# Shaping a minibinder for melanoma-derived growth regulatory protein

The target, the SH3 domain of human melanoma-derived growth regulatory protein: HPISMAVALQDYMAPDCRFLTIHRGQVVYVFSKLKGRGRLFWGGSVQGDYYGDLAARLGYFPSSIVREDQT

The starting binder, 91 residues long: SVRRVIRQNFRRVRRLLRRLLRQDIRNLRRHAREEGMSRARFRRALRKIRQDFRKLLRAAGAMEAELLAAAPNLKVSFDGNGDPVYEWLPQ

Predicted starting complex, target first:
Amino acid sequence: HPISMAVALQDYMAPDCRFLTIHRGQVVYVFSKLKGRGRLFWGGSVQGDYYGDLAARLGYFPSSIVREDQT
Amino acid sequence: SVRRVIRQNFRRVRRLLRRLLRQDIRNLRRHAREEGMSRARFRRALRKIRQDFRKLLRAAGAMEAELLAAAPNLKVSFDGNGDPVYEWLPQ
């Protein structure tokens, strides 16, 4: 089955290189879903034409700032 | 096992990343034809695409390694999309 996709509901600025900066409206491929310990960070990569630095990035982001597509 | 699920999931991730690479190269070729891009500009753009892809593969490997290291303390279930969802085991 396909890798899940989600849409960012708000901006998120990565605090360091392990995290993924995301802008509202961007589509994110979701690679790992980890829950528990009060931390709800998922891992993934921003979908896009990859000529920019963001297209080459993979990292963690709060799951609360995205909405998964139901496809 | 949890480790097996992690490894299988990241094989899917790497397949996706390779598909995205091929798509980006096709898009670059199309753009190069439409704009009459010089050979030098094309080679430079292609090198960047490949360099960025290698960085992305390394990052995916690091993410997989972190999950594998945590695996003895995780359980896994599958959500409505069929995605593995990892959860820390209680103490």
């Amino acid at each position: 089955h396909p890798i899940s996709m989600a849409v960012a509901l708000q901006d998120y600025m990565a605090p360091d290189c392990r995290f993924l900066t995301i802008h509202r409206g961007q589509v994110v491929y979701v690679f790992s879903k980890l829950k528990g310990r009060g931390r709800l960070f998922w891992g993934g990569s921003v979908q896009g034409d990859y000529y920019g630095d963001l297209a080459a990035r993979l990292g963690y982001f709060p799951s609360s700032i995205v909405r998964e597509d139901q496809t | 096992s949890v480790r097996r699920v992690i490894r299988q999931n990241f094989r899917r991730v790497r397949r996706l990343l390779r598909r995205l690479l091929r798509q980006d190269i096709r898009n670059l070729r199309r753009h190069a034809r439409e704009e009459g891009m010089s050979r030098a500009r094309f080679r430079r753009a292609l090198r960047k695409i490949r360099q960025d892809f290698r960085k992305l593969l390394r990052a995916a490997g690091a993410m997989e390694a972190e999950l594998l290291a945590a695996a003895p303390n995780l359980k896994v279930s599958f959500d409505g999309n069929g995605d593995p969802v990892y959860e820390w085991l209680p103490q």

The binder's two helices lie against a target surface that includes Ile3, Tyr29, Phe31, Leu58 and Tyr60, while its second strand pairs with the target backbone at Lys33 and Lys35. All structures and binding outcomes here are computed, not measured.

Each candidate is built from, and compared with, the working design, the best so far. Residues belong to the binder unless marked as the target's.

## The loop between the strands, and the helical face

Q: Is Arg12Asn/Asn81His/Pro84Gly worth making?

A: Probably not; binding is predicted to fall. Arg12 hydrogen-bonds to target His1 and Pro2, whereas Asn12 only grazes that end of the chain. His81 keeps the hydrogen bond to target Glu68 and adds contacts nearby, and position 84 hardly engages either way. Lost hydrogen bonds or a more flexible strand may be responsible.

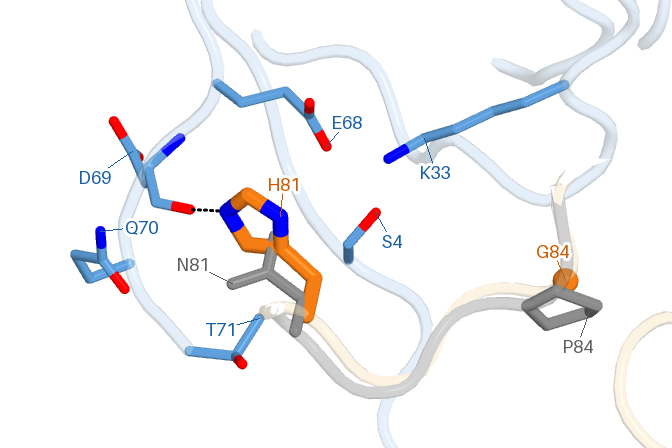
Asn81His/Pro84Gly near target Lys33, Glu68 and Gln70, with old side chains gray, new ones orange and target residues blue. In every panel, a dashed line is a polar contact in that particular model; some don't hold up in repeat predictions, and the text doesn't count them.

Q: Would you expect Ala45Met/Asn81Trp to help the binder engage?

A: No, predicted engagement is about the same. Met45 reaches target Tyr50 and Tyr51, where alanine has no steady contact, and Trp81 keeps the bond to target Glu68 while adding packing. Extra contact need not mean extra affinity.

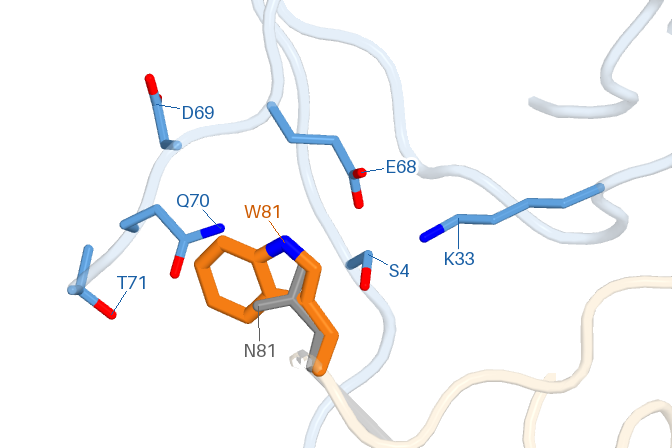
Asn81Trp with target Glu68, Asp69 and Gln70.

Q: How would you characterise the effect of Leu16His/Met63Phe/Trp88Phe?

A: Unfavourable: modelled binding suffers. His16 lacks leucine's contact with target Phe31, and Phe88 loses the backbone hydrogen bond to target Lys35. Phe63 retains methionine's partners. Either loss could matter, but neither is isolated.

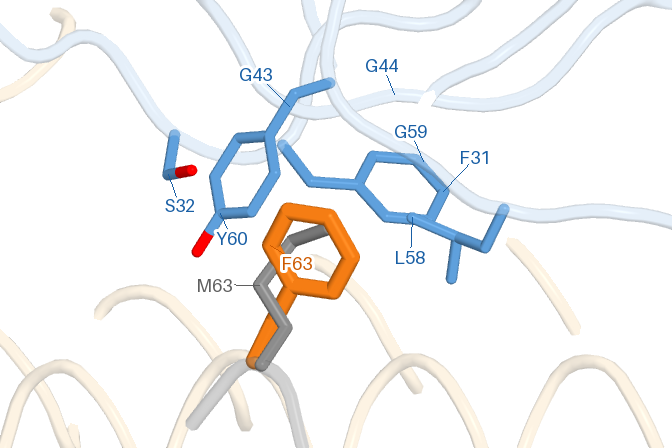
Met63Phe with target Gly43, Leu58, Gly59 and Tyr60.

Q: A colleague asks how Asn81Ser compares with the working design. Your opinion?

A: It is predicted to bind more poorly. Ser81 trades the hydrogen bond to target Glu68 for bonds to target His1 and Gln70. Serine may be too short to reach the glutamate.

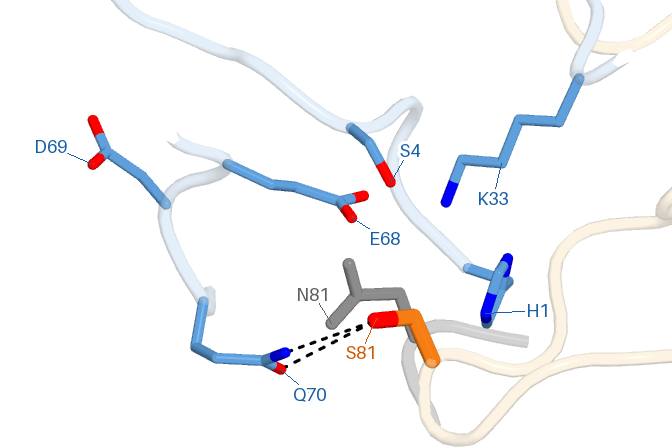
Asn81Ser with target His1, Glu68 and Gln70.

## The helices and the paired strand

Q: Is Leu20Val/Asp52Phe worthwhile?

A: Probably not; a large fall in binding is predicted. Beforehand, Leu20 rests on target Tyr29 and Asp52 has no steady partner. The candidate cannot be placed reliably on the target, so contacts cannot explain the fall.

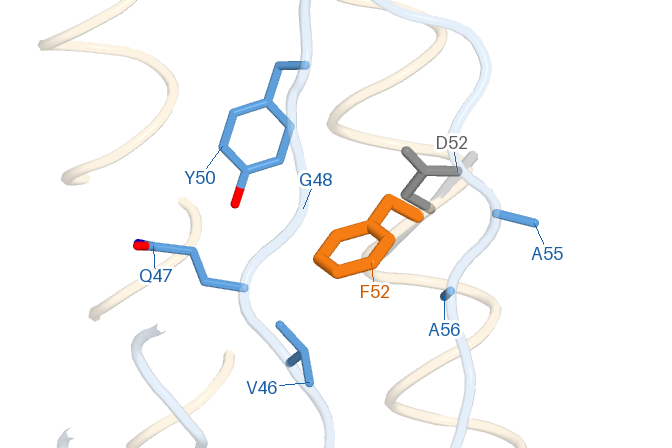
Asp52Phe with target Tyr50, Ala55 and Ala56, the old binder overlaid on the new pose.

Q: Should Leu56Met/Asp83Ile help engagement?

A: Yes, it is predicted to help, and this becomes the working design. Asp83 forms a salt bridge with target Lys33 but sits near the like-charged target Glu68. Ile83 instead nestles against target Pro2 to Ser4 and Phe31 to Lys33. Position 56 shifts from target Leu58 to target Ala56 and Arg57. Relief of charge repulsion may contribute, though neither replacement earns sole credit.

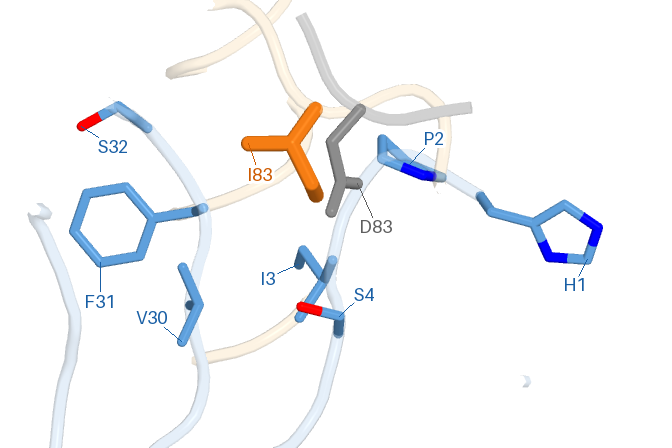
Asp83Ile with target Pro2, Ile3, Ser4 and Phe31.

Q: What effect does Leu17Arg/Leu67Tyr/Pro84Trp have?

A: Strongly unfavourable: predicted binding drops sharply. In the working design, Leu17 touches target Leu58, Leu67 brushes target Tyr60, and Pro84 pairs with the backbone of target Lys33. No dependable arrangement emerges afterwards, so a penalty for placing charge against leucine is only a guess.

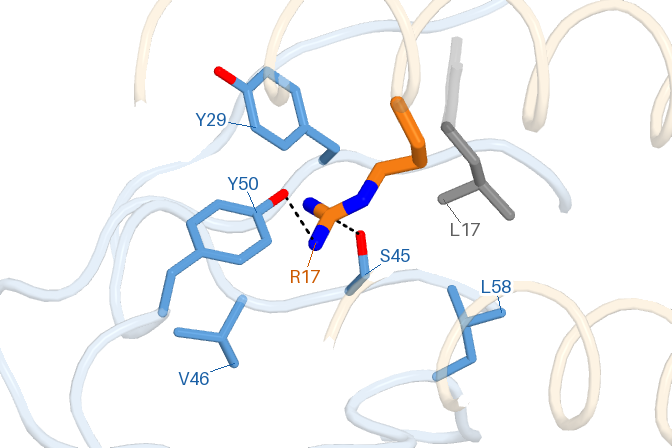
Leu17Arg with target Tyr29, Tyr50 and Leu58.

Q: Does Ile49Phe/Met63Lys/Tyr86Gln bind more or less strongly than the working design?

A: Far less strongly, by prediction. Ile49 normally meets target Tyr50, Met63 covers the target patch around Phe31, Leu58 and Tyr60, and Tyr86 supplies backbone pairing. Lysine's charge may suit that largely nonpolar patch badly, but the new geometry is too uncertain to tell.

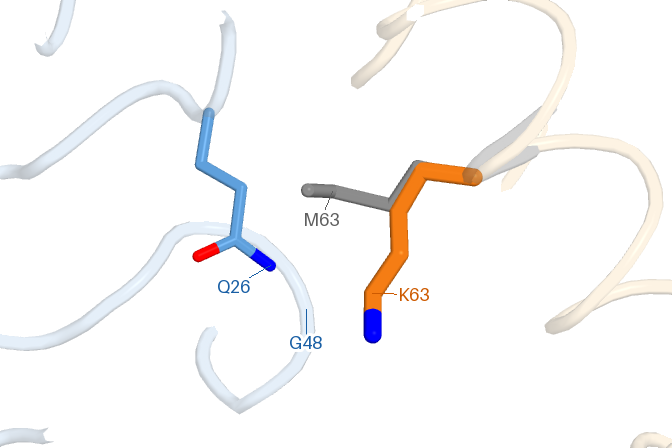
Met63Lys with target Gln26 and Gly48, the old binder overlaid on the new pose.

Q: Consider Asp52Asn/Ile83Gln/Tyr86Phe. Worth it?

A: Probably not; binding is predicted to fall steeply. Gln83 exchanges most of isoleucine's packing for hydrogen bonds to target Pro2, Ser4 and Val30. Asn52 holds target Ala56 but loses target Ala55, and Phe86 preserves the strand pairing. These changes do not clearly explain so large a drop.

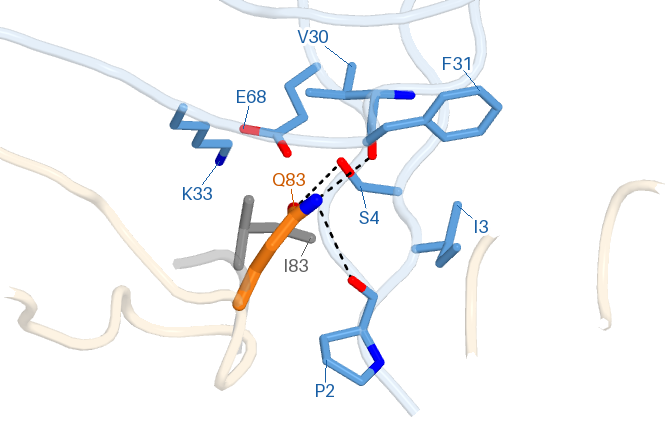
Ile83Gln with target Pro2, Ser4 and Val30.

## Along the helices and beside the target's N-terminus

Q: Would you expect Arg12Asn/Leu20Gln/Ala59Glu to help?

A: Yes, computed binding improves, and all three are carried forward. Ala59 simply touches target Leu58; Glu59 also hydrogen-bonds to that residue's backbone and forms a salt bridge with target Arg57. Position 20 moves from target Tyr29 to target Gln47, and position 12 lets go of target Pro2. The new charge pair is a plausible cause, untested alone.

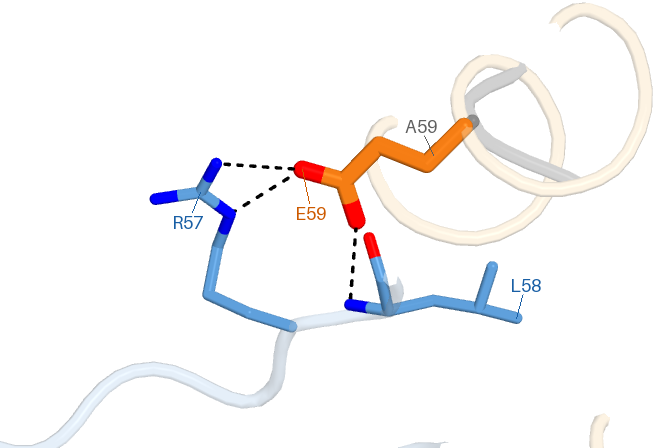
Ala59Glu with target Arg57 and Leu58.

Q: How would you characterise Ile83Asn?

A: Neutral: predicted binding is essentially unaltered, and Ile83 stays. Asn83 still lies against target Phe31 and Lys33, and hydrogen bonds to target Pro2, Ser4 and Val30 may offset the packing it loses. This position apparently need not be hydrophobic.

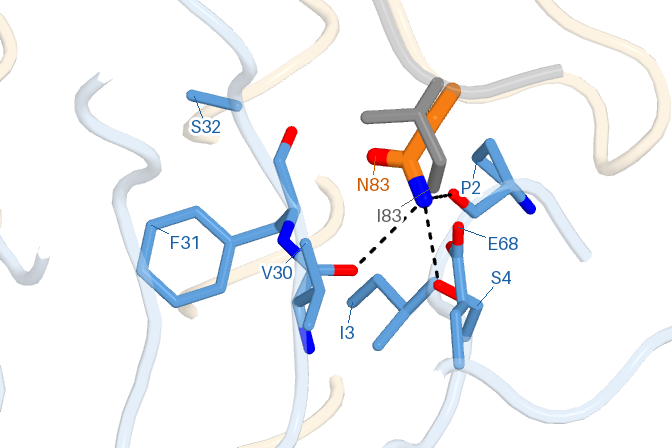
Ile83Asn with target Pro2, Ser4, Val30 and Phe31.

Q: A colleague wonders how Lys48Arg/Met63Phe/Gly82Asp compares. What do you think?

A: It is expected to bind more poorly. Arg48, like lysine, touches target Tyr50 and bonds to nearby target backbone. Phe63 keeps methionine's neighbours, and position 82 remains peripheral. The contacts offer no clear explanation.

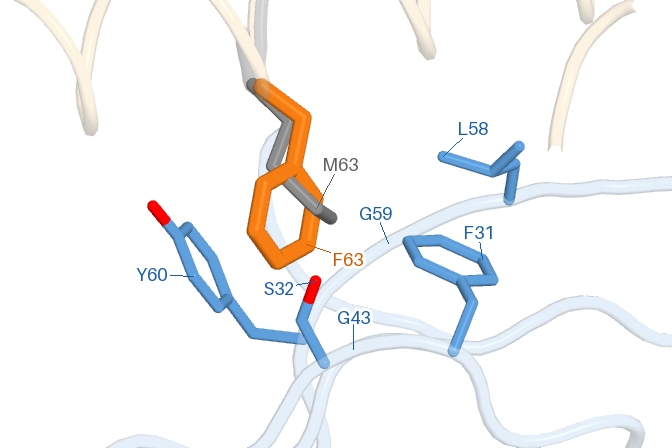
Met63Phe with target Phe31, Gly43, Leu58 and Tyr60.

Q: Is His31Val/Ile83Asn worth making?

A: Not for binding; little change is expected, and the working design stands. Val31 still touches target Tyr51 but loses histidine's hydrogen bond to it, while Asn83 again swaps some packing for hydrogen bonds. The histidine's bond therefore looks dispensable.

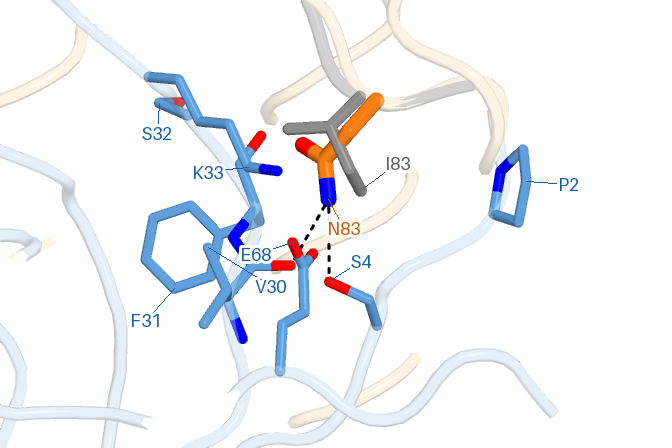
Ile83Asn with target Ser4, Val30, Phe31 and Lys33.

Q: Should Leu16Phe help the binder engage?

A: Yes, a gain is predicted, and the replacement is kept. In the working design, Leu16 touches only target Ile3; Phe16 also reaches target Tyr29. A large nonpolar ring probably suits these hydrophobic side chains. The more polar His16 reaches both too, though in a losing combination.

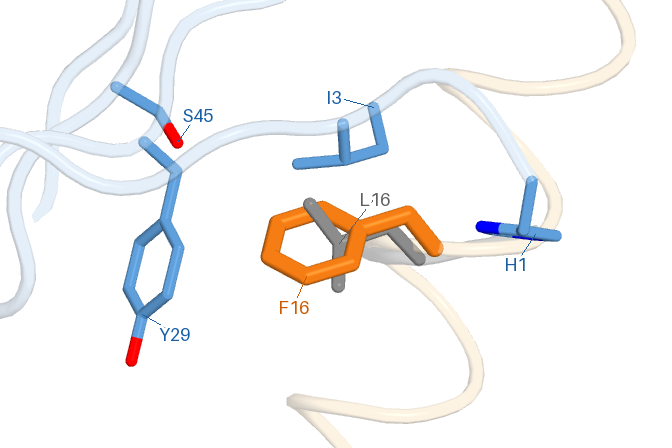
Leu16Phe with target Ile3 and Tyr29.

## The whole interface

The best design carries Arg12Asn/Leu16Phe/Leu20Gln/Leu56Met/Ala59Glu/Asp83Ile. It is predicted to bind far better than the start, with a confidently modelled interface.

Its sequence: SVRRVIRQNFRNVRRFLRRQLRQDIRNLRRHAREEGMSRARFRRALRKIRQDFRKMLREAGAMEAELLAAAPNLKVSFDGNGIPVYEWLPQ

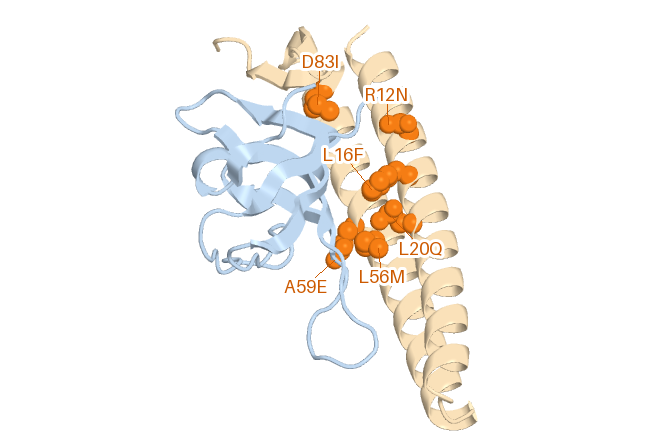
The final complex, with the target pale blue, the binder pale orange and side chains that differ from the start as orange spheres.

On the helices, the predictions favor nonpolar coverage: Phe16 on target Ile3 and Tyr29, Phe10 and Val13 on target Phe31, and Leu17, Met56 and Met63 around target Leu58. Beside these, acidic Glu59 complements target Arg57. Only the benefit of Phe16 is isolated.

Along the strand, they favor backbone pairing from residues 84, 86 and 88 to target Lys33 and Lys35, with uncharged isoleucine or asparagine at 83. Loop position 81 appears to want a hydrogen-bond donor that reaches target Glu68, so serine is best avoided there.

More tentatively, because these occur only in combinations, the predictions discourage positive charge at 17 or 63, phenylalanine at 63, and replacing Asp52, which sits against target Ala55 and Ala56.